Mutating an antibody Fv against a Sorangium cellulosum PAS domain-containing protein

The target is a PAS domain-containing protein from Sorangium cellulosum: MGTKDRVEDWHDVLDNASLGVHLVDANGKILWANKLELELLGYTREEYINRHVADFHVDKDVIDQILCSLAGTSKLASYPARLRAKDGSMKHVLINSSVFKRDGQFVHSRCFTSFISETVYEQLKSEMLRGRRAG

The starting Fv, with each chain numbered sequentially, is: VH: EVQLVESGGGLMRPGGSLKLSCAASGFTFSRYLMSWVRQTPEKRLEWVAYISGDGSTIYYADTEKGRFTISRDNAKNTLYLQLSSLKIEDTAMYYCVRVKQPGDAFDYWGQGTSVTVSS VL: DIKMTQSPSSMYASLGERVTFTCKASQDVYKSLSWFQQRPGKSPKTLIYRTSNLADGVPSRFSGSGSGQDYSLTISSLEYEDMGVYFCLQDSNEVWTFGGGTKLELK

Computed backbone of the complex, before any changes:
Amino acid sequence: MGTKDRVEDWHDVLDNASLGVHLVDANGKILWANKLELELLGYTREEYINRHVADFHVDKDVIDQILCSLAGTSKLASYPARLRAKDGSMKHVLINSSVFKRDGQFVHSRCFTSFISETVYEQLKSEMLRGRRAG
Amino acid sequence: EVQLVESGGGLMRPGGSLKLSCAASGFTFSRYLMSWVRQTPEKRLEWVAYISGDGSTIYYADTEKGRFTISRDNAKNTLYLQLSSLKIEDTAMYYCVRVKQPGDAFDYWGQGTSVTVSS
Amino acid sequence: DIKMTQSPSSMYASLGERVTFTCKASQDVYKSLSWFQQRPGKSPKTLIYRTSNLADGVPSRFSGSGSGQDYSLTISSLEYEDMGVYFCLQDSNEVWTFGGGTKLELK
């Protein structure tokens, strides 16, 4: 019984995390999401899993850019976005993503979702647009 | 059974005001984005506005900005549209509409209530 | 606002005929496009969402396609109950816009 018994299963760690998590496959389909993401957006798992991730973005050009960036650079850092909850309320987020590859092939992205205020979103969006050459 | 029943339409003169209502039943009203869509006498459809379940997210079509107010009362399961500064081009059938969830378009439409604006 | 153009405003077709409706956007709508049918005397109902997904209960003779600015709805074999007006809607951001509609009448 090594150190493995002193650390909970990583699925439980992610399900109890204080930020949203979802995985997206090469076709843009959501494969999995943690408990917090489902609760904050108000979806059942059945309503969220196997849907195209763009279905949940308000701005379709933004999610198109996100998906293109992950296909090309494999990373996305602190990208501001707007998500639509089940009841239609708008949620402002920062998305941090990386790509899992197997034998050099894209398998899925890992997307970490930080929920932020509209005011913070507007400030970060404005800063990103002024400094877009880096981002 | 999902039902959406509009009321409050009528004949108005330009510059007038009118409040439309939509009584909702058969679903948990507060869980759904609700919208108003109108159909002109020429049969064109025009999106007017939508409001989130908690009322925190509201958007209007540009042509109605500043003249119309969408609201809801979740305790009464009722959606509202306040029409102000009415113009002849606001003549239409006004539909109450439910959005199932993001990525799915409208899934239930009411029967509509008629607004006629003429001098 | 994103303008959605449907032409022609009306068309005639025979039962069993293949019918195609078109909808053109003034800019890329990223496949965020829905199709609605309004039968005479009825409220509209959803046929297709996100370009090609059939809504629940919609017959498989309906299909949708397109990308960028150009979208179409096809009825593979026209049936009597398909008479009515067909509308497209884009929802690629917070402002939603309908096309002008195309009326389908039987010959």

Every structure and binding effect described here is a computed prediction, not a measurement.

In round 1, what happens when heavy leucine 33, in CDR-H1, is changed to isoleucine?

Result: The calculation favors this mutation, and the variant becomes the template, the design on which further mutations are made. Heavy Leu33 rests against target Gly88 and shares a backbone hydrogen bond with target Asp87. Isoleucine gives up that bond but packs against both residues. Heavy Tyr50 gains a hydrogen bond to the target Gly88 backbone, and heavy Tyr59 turns from target Met90 to Arg84, so the benefit may come partly through these neighbors.

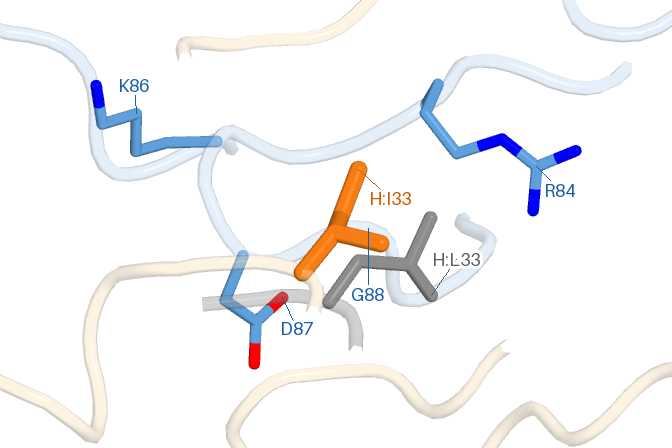
Heavy leucine 33 to isoleucine is shown near target Asp87 and Gly88, with the old side chain gray, the new one orange and target residues blue. Here and below, any dashes link polar atoms that lie close in one sampled model; the text counts only contacts that most of the models share.

Round 2 changes heavy arginine 31 to aspartate and heavy aspartate 54 to leucine. How does the pair fare?

Result: It is strongly disfavored. In the template, heavy Arg31 forms a salt bridge with target Glu47 and a hydrogen bond to the target Gly42 backbone, and the short, acidic aspartate makes neither. In CDR-H2, heavy Leu54 loses a backbone hydrogen bond to target Asp87. These losses may outweigh the relief of like charges at both sites.

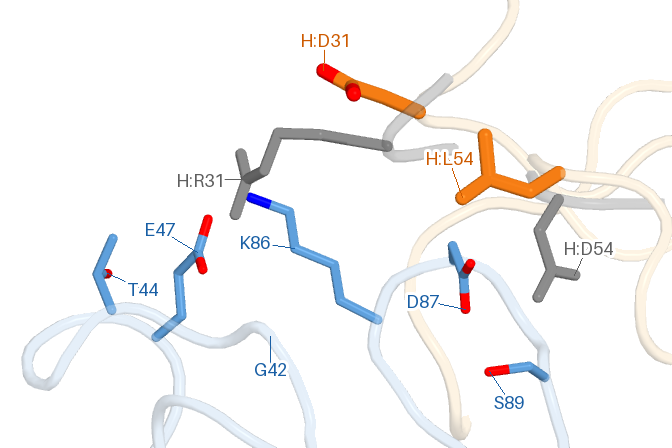
Heavy arginine 31 to aspartate and aspartate 54 to leucine appear with target Gly42, Glu47, Lys86 and Asp87.

What does heavy tyrosine 59 to leucine, in CDR-H2, do in round 3?

Result: The mutation is disfavored by the calculation. Heavy Tyr59 lies against target Arg84 and hydrogen-bonds to it, whereas leucine only grazes it. Extra packing by heavy Tyr50 apparently cannot replace the ring and its hydroxyl.

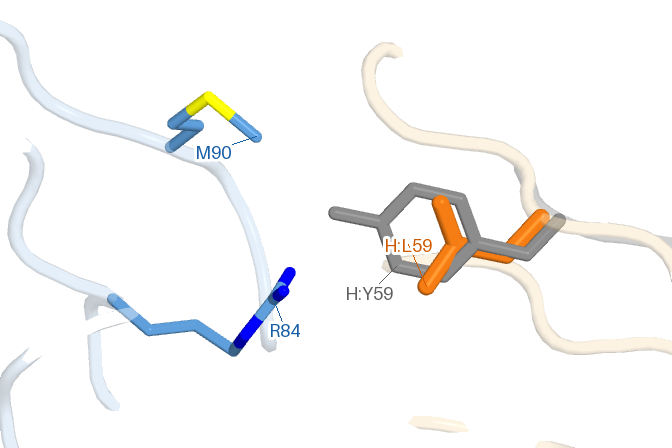
Heavy tyrosine 59 to leucine is drawn beside target Arg84 and Met90.

In round 4, how does CDR-H1 respond to heavy serine 30 to aspartate with heavy tyrosine 32 to arginine?

Result: The calculation disfavors the pair. Heavy Tyr32 packs against target Lys86 and heavy Ser30 brushes target Asp87, but neither replacement keeps a lasting contact. Between them, heavy Arg31 lets go of target Gly42 and Glu47. Each mutation introduces a charge matching that of its former partner, so repulsion is a plausible cause.

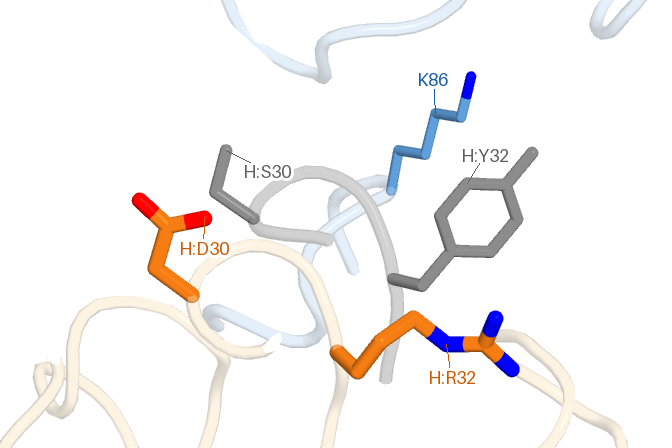
Heavy serine 30 to aspartate and tyrosine 32 to arginine appear with target Lys86.

Round 5 combines heavy arginine 31 to isoleucine, isoleucine 33 to phenylalanine, aspartate 54 to glycine and serine 56 to proline. What follows?

Result: This set is strongly disfavored, and the variant cannot be placed reliably on the target. The mutations remove the partner of target Glu47, add bulk beside target Gly88 and could reshape CDR-H2, but their separate effects are unknown.

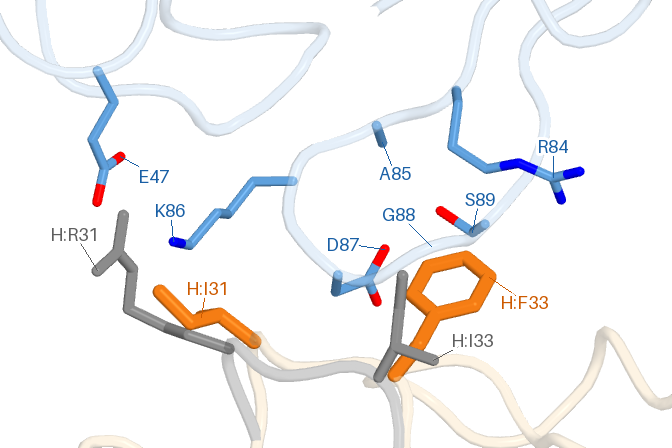
Heavy arginine 31 to isoleucine and isoleucine 33 to phenylalanine are overlaid on the template's pose near target Glu47, Asp87 and Gly88.

What about heavy isoleucine 33 to asparagine, on its own, in round 6?

Result: The calculation strongly disfavors it. Where isoleucine fits against target Asp87 and Gly88, asparagine leaves the whole binding arrangement uncertain. The two side chains are similar in size, which suggests that this spot needs a nonpolar surface and that a polar amide is costly to bury there.

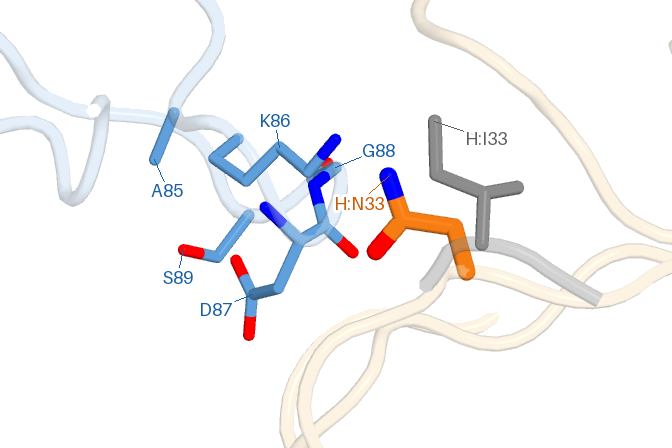
Heavy isoleucine 33 to asparagine is overlaid on the template's pose beside target Asp87 and Gly88.

Round 7 brings heavy glycine 103 to alanine together with light leucine 33 to valine, light aspartate 91 to asparagine and light glutamate 94 to aspartate. What is the effect?

Result: The combination is favored, and all four mutations enter the template. In CDR-H3, the added methyl group of heavy Ala103 turns a glancing contact with target Asp55 into packing. In CDR-L3, the shorter acid at light position 94 switches its salt bridge from target Arg82 to Arg84. Light positions 33 and 91 have no stable target contact before or after, and heavy Pro102 loses its packing against target Tyr43. No single mutation can take the credit.

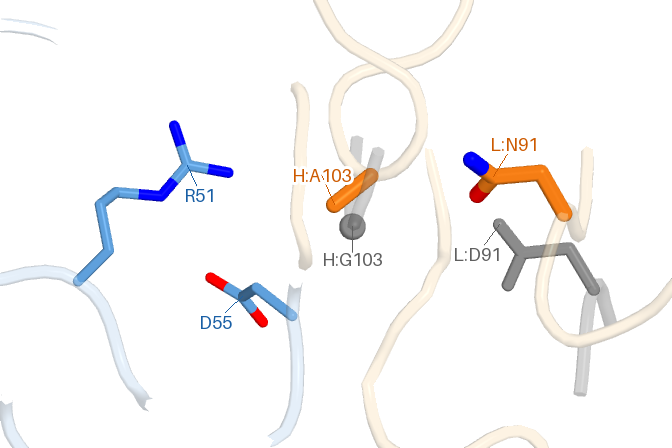
Heavy glycine 103 to alanine and light aspartate 91 to asparagine are shown with target Arg51 and Asp55.

In round 8, what comes of heavy serine 30 to leucine?

Result: The calculation is essentially indifferent, and the template keeps serine. Both side chains only skim target Asp87, so the larger one seems to find little to pack against.

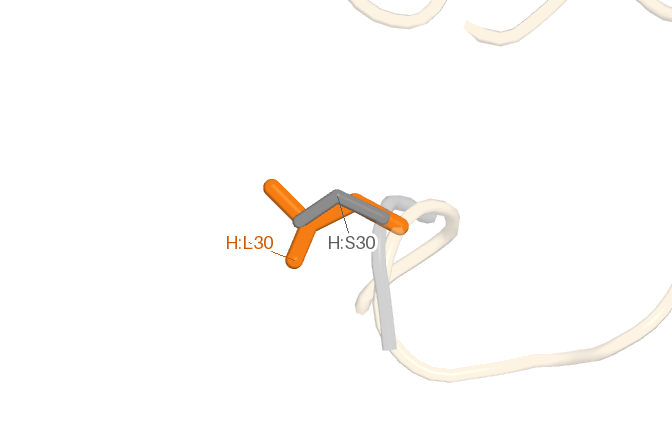
Heavy serine 30 to leucine is shown with no target residue near enough to draw.

How do heavy tyrosine 32 to leucine and heavy tyrosine 59 to phenylalanine perform in round 9?

Result: Together they are disfavored. Heavy Leu32 hardly reaches target Lys86, where the tyrosine packs. Heavy Phe59, lacking a hydroxyl, loses the hydrogen bond to target Arg84 and settles against target Met90. Heavy Arg31 also loses its bonds. New links from heavy Tyr50 to target Arg84 and from light Asp94 to target Arg82 do not appear to compensate.

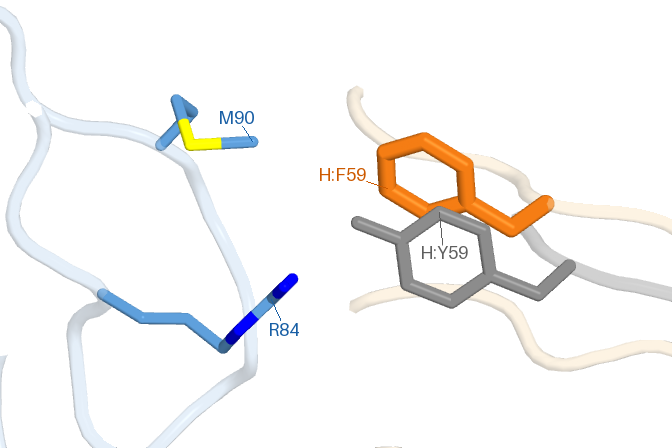
Heavy tyrosine 59 to phenylalanine is drawn with target Arg84 and Met90.

Round 10 tries heavy arginine 31 to tyrosine, serine 52 to arginine and glutamine 101 to lysine, plus light serine 92 to lysine. Where does that lead?

Result: The variant is strongly disfavored, and no dependable complex emerges. In the template, small heavy Ser52 tucks against target Gly88 and Ser89, and light Ser92 lies near target Lys60. Arginine may crowd the first site and lysine may be repelled at the second. The contacts of heavy Arg31 and Gln101 with target Glu47 are also at risk.

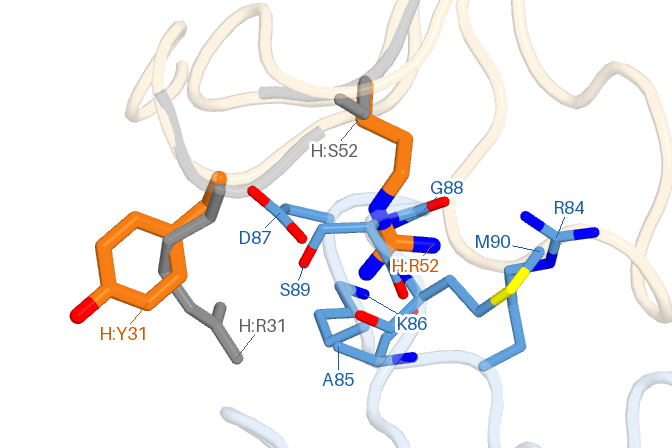
Heavy arginine 31 to tyrosine and serine 52 to arginine are overlaid on the template's pose near target Lys86, Gly88 and Ser89.

What does light serine 32 to glycine, in CDR-L1, do in round 11?

Result: Predicted binding is about the same, so the template stands. Neither residue holds a contact with the target here, which may be why the side chain matters little.

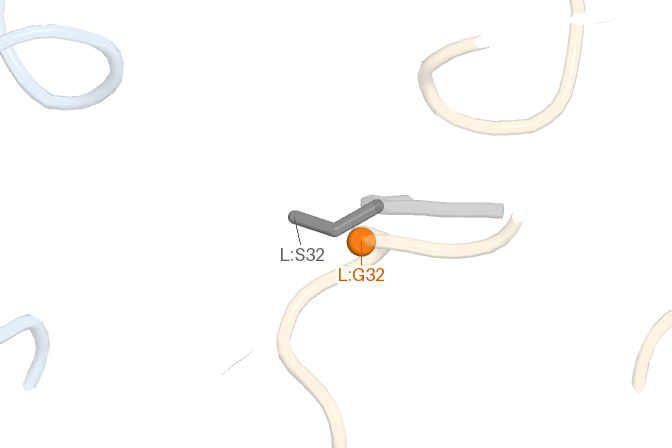
Light serine 32 to glycine appears with no target residue close enough to show.

In round 12, what happens with heavy isoleucine 33 to leucine, tyrosine 50 to leucine, aspartate 54 to glutamate and threonine 57 to alanine?

Result: The calculation strongly disfavors the group, and its position on the target is too uncertain for contacts to be read. Leucine lacks the hydroxyl with which heavy Tyr50 bonds to the target Gly88 backbone. That may contribute, but the other mutations all border the same target stretch.

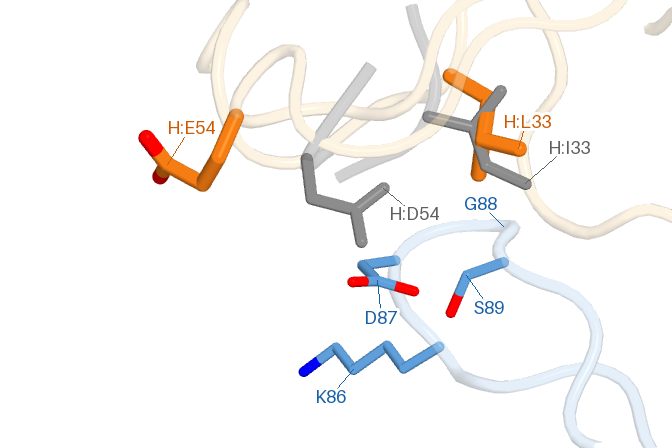
Heavy isoleucine 33 to leucine and aspartate 54 to glutamate are shown near target Asp87, Gly88 and Ser89.

Round 13 makes heavy arginine 31 to proline, isoleucine 33 to threonine, tyrosine 50 to alanine and threonine 57 to leucine. How does this variant compare?

Result: It is disfavored by a wide margin, and the antibody shifts on the target. Heavy Pro31 lacks the arginine's bonds to target Gly42 and Glu47, and heavy Ala50 no longer reaches target Gly88. Heavy Thr33 trades packing for a hydrogen bond to the target Asp87 backbone. Heavy Leu57 gains packing against target Ser89 and Met90, seemingly too little to offset the losses.

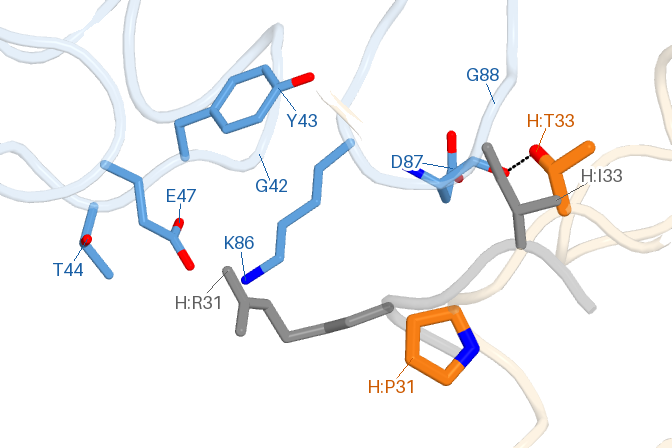
Heavy arginine 31 to proline and isoleucine 33 to threonine appear with target Gly42, Glu47, Asp87 and Gly88.

In round 14, what do heavy isoleucine 33 to leucine and heavy alanine 105 to isoleucine do together?

Result: The pair is favored by the calculation and joins the template. Heavy Leu33 regains its backbone hydrogen bond with target Asp87 and packs against target Arg84 and Gly88. Heavy Tyr50 also engages target Arg84, while heavy Arg31 releases target Gly42, Glu47 and Lys86. Since isoleucine is preferred at heavy position 33 in round 1, the gain may depend on heavy Ile105 or on the round 7 mutations. Neither residue at heavy position 105, in CDR-H3, steadily touches the target, so the contacts leave its role unexplained.

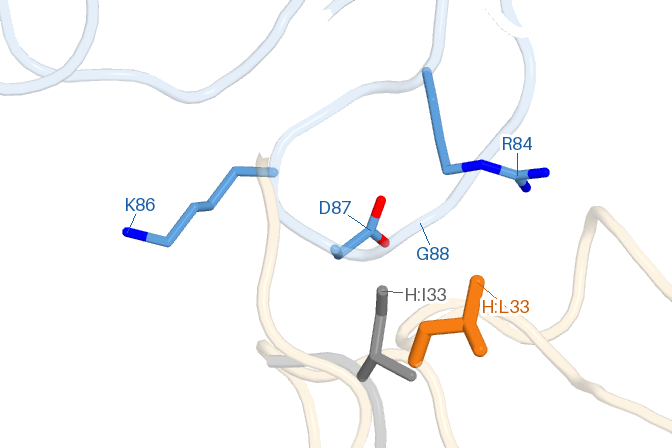
Heavy isoleucine 33 to leucine is drawn beside target Arg84, Asp87 and Gly88.

Which design is best overall? It is the round 14 variant, strongly favored over the start and confidently modelled at its interface. It carries heavy Ala103 and Ile105 and light Val33, Asn91 and Asp94, with heavy position 33 back at leucine.

Its sequence is: VH: EVQLVESGGGLMRPGGSLKLSCAASGFTFSRYLMSWVRQTPEKRLEWVAYISGDGSTIYYADTEKGRFTISRDNAKNTLYLQLSSLKIEDTAMYYCVRVKQPADIFDYWGQGTSVTVSS VL: DIKMTQSPSSMYASLGERVTFTCKASQDVYKSVSWFQQRPGKSPKTLIYRTSNLADGVPSRFSGSGSGQDYSLTISSLEYEDMGVYFCLQNSNDVWTFGGGTKLELK

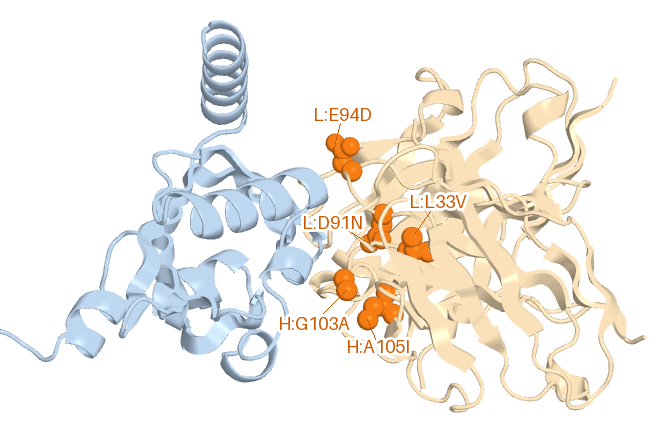
The whole final complex shows the target in pale blue, the binder in pale orange and the side chains that differ from the start as orange spheres.

What does this target want from a binder? The predictions favor a close fit around target Asp87 to Met90, made by leucine or isoleucine at heavy position 33 and by the compact heavy Ser52, Gly53, Asp54 and Thr57. They favor hydrogen-bonding rings and acids facing target Arg82 and Arg84, supplied by heavy Tyr50, Tyr59 and Asp104 and light Asp94. In the best model, heavy Gln101 and Pro102 cover target Tyr43, light Arg50 pairs with target Asp55, and light Tyr30 and Ser92 lie against target Lys60.

The predictions disfavor asparagine at heavy position 33 and leucine at heavy position 59. On the less direct evidence of combined mutations, they also argue against removing the rings of heavy Tyr32 and Tyr50, enlarging heavy Ser52, or adding like charges beside target Lys60, Lys86 and Asp87. Every set that replaces heavy Arg31 is strongly disfavored, although the best design does without its salt bridge. Heavy position 30 tolerates leucine and light position 32 tolerates glycine, but neither brings a predicted gain.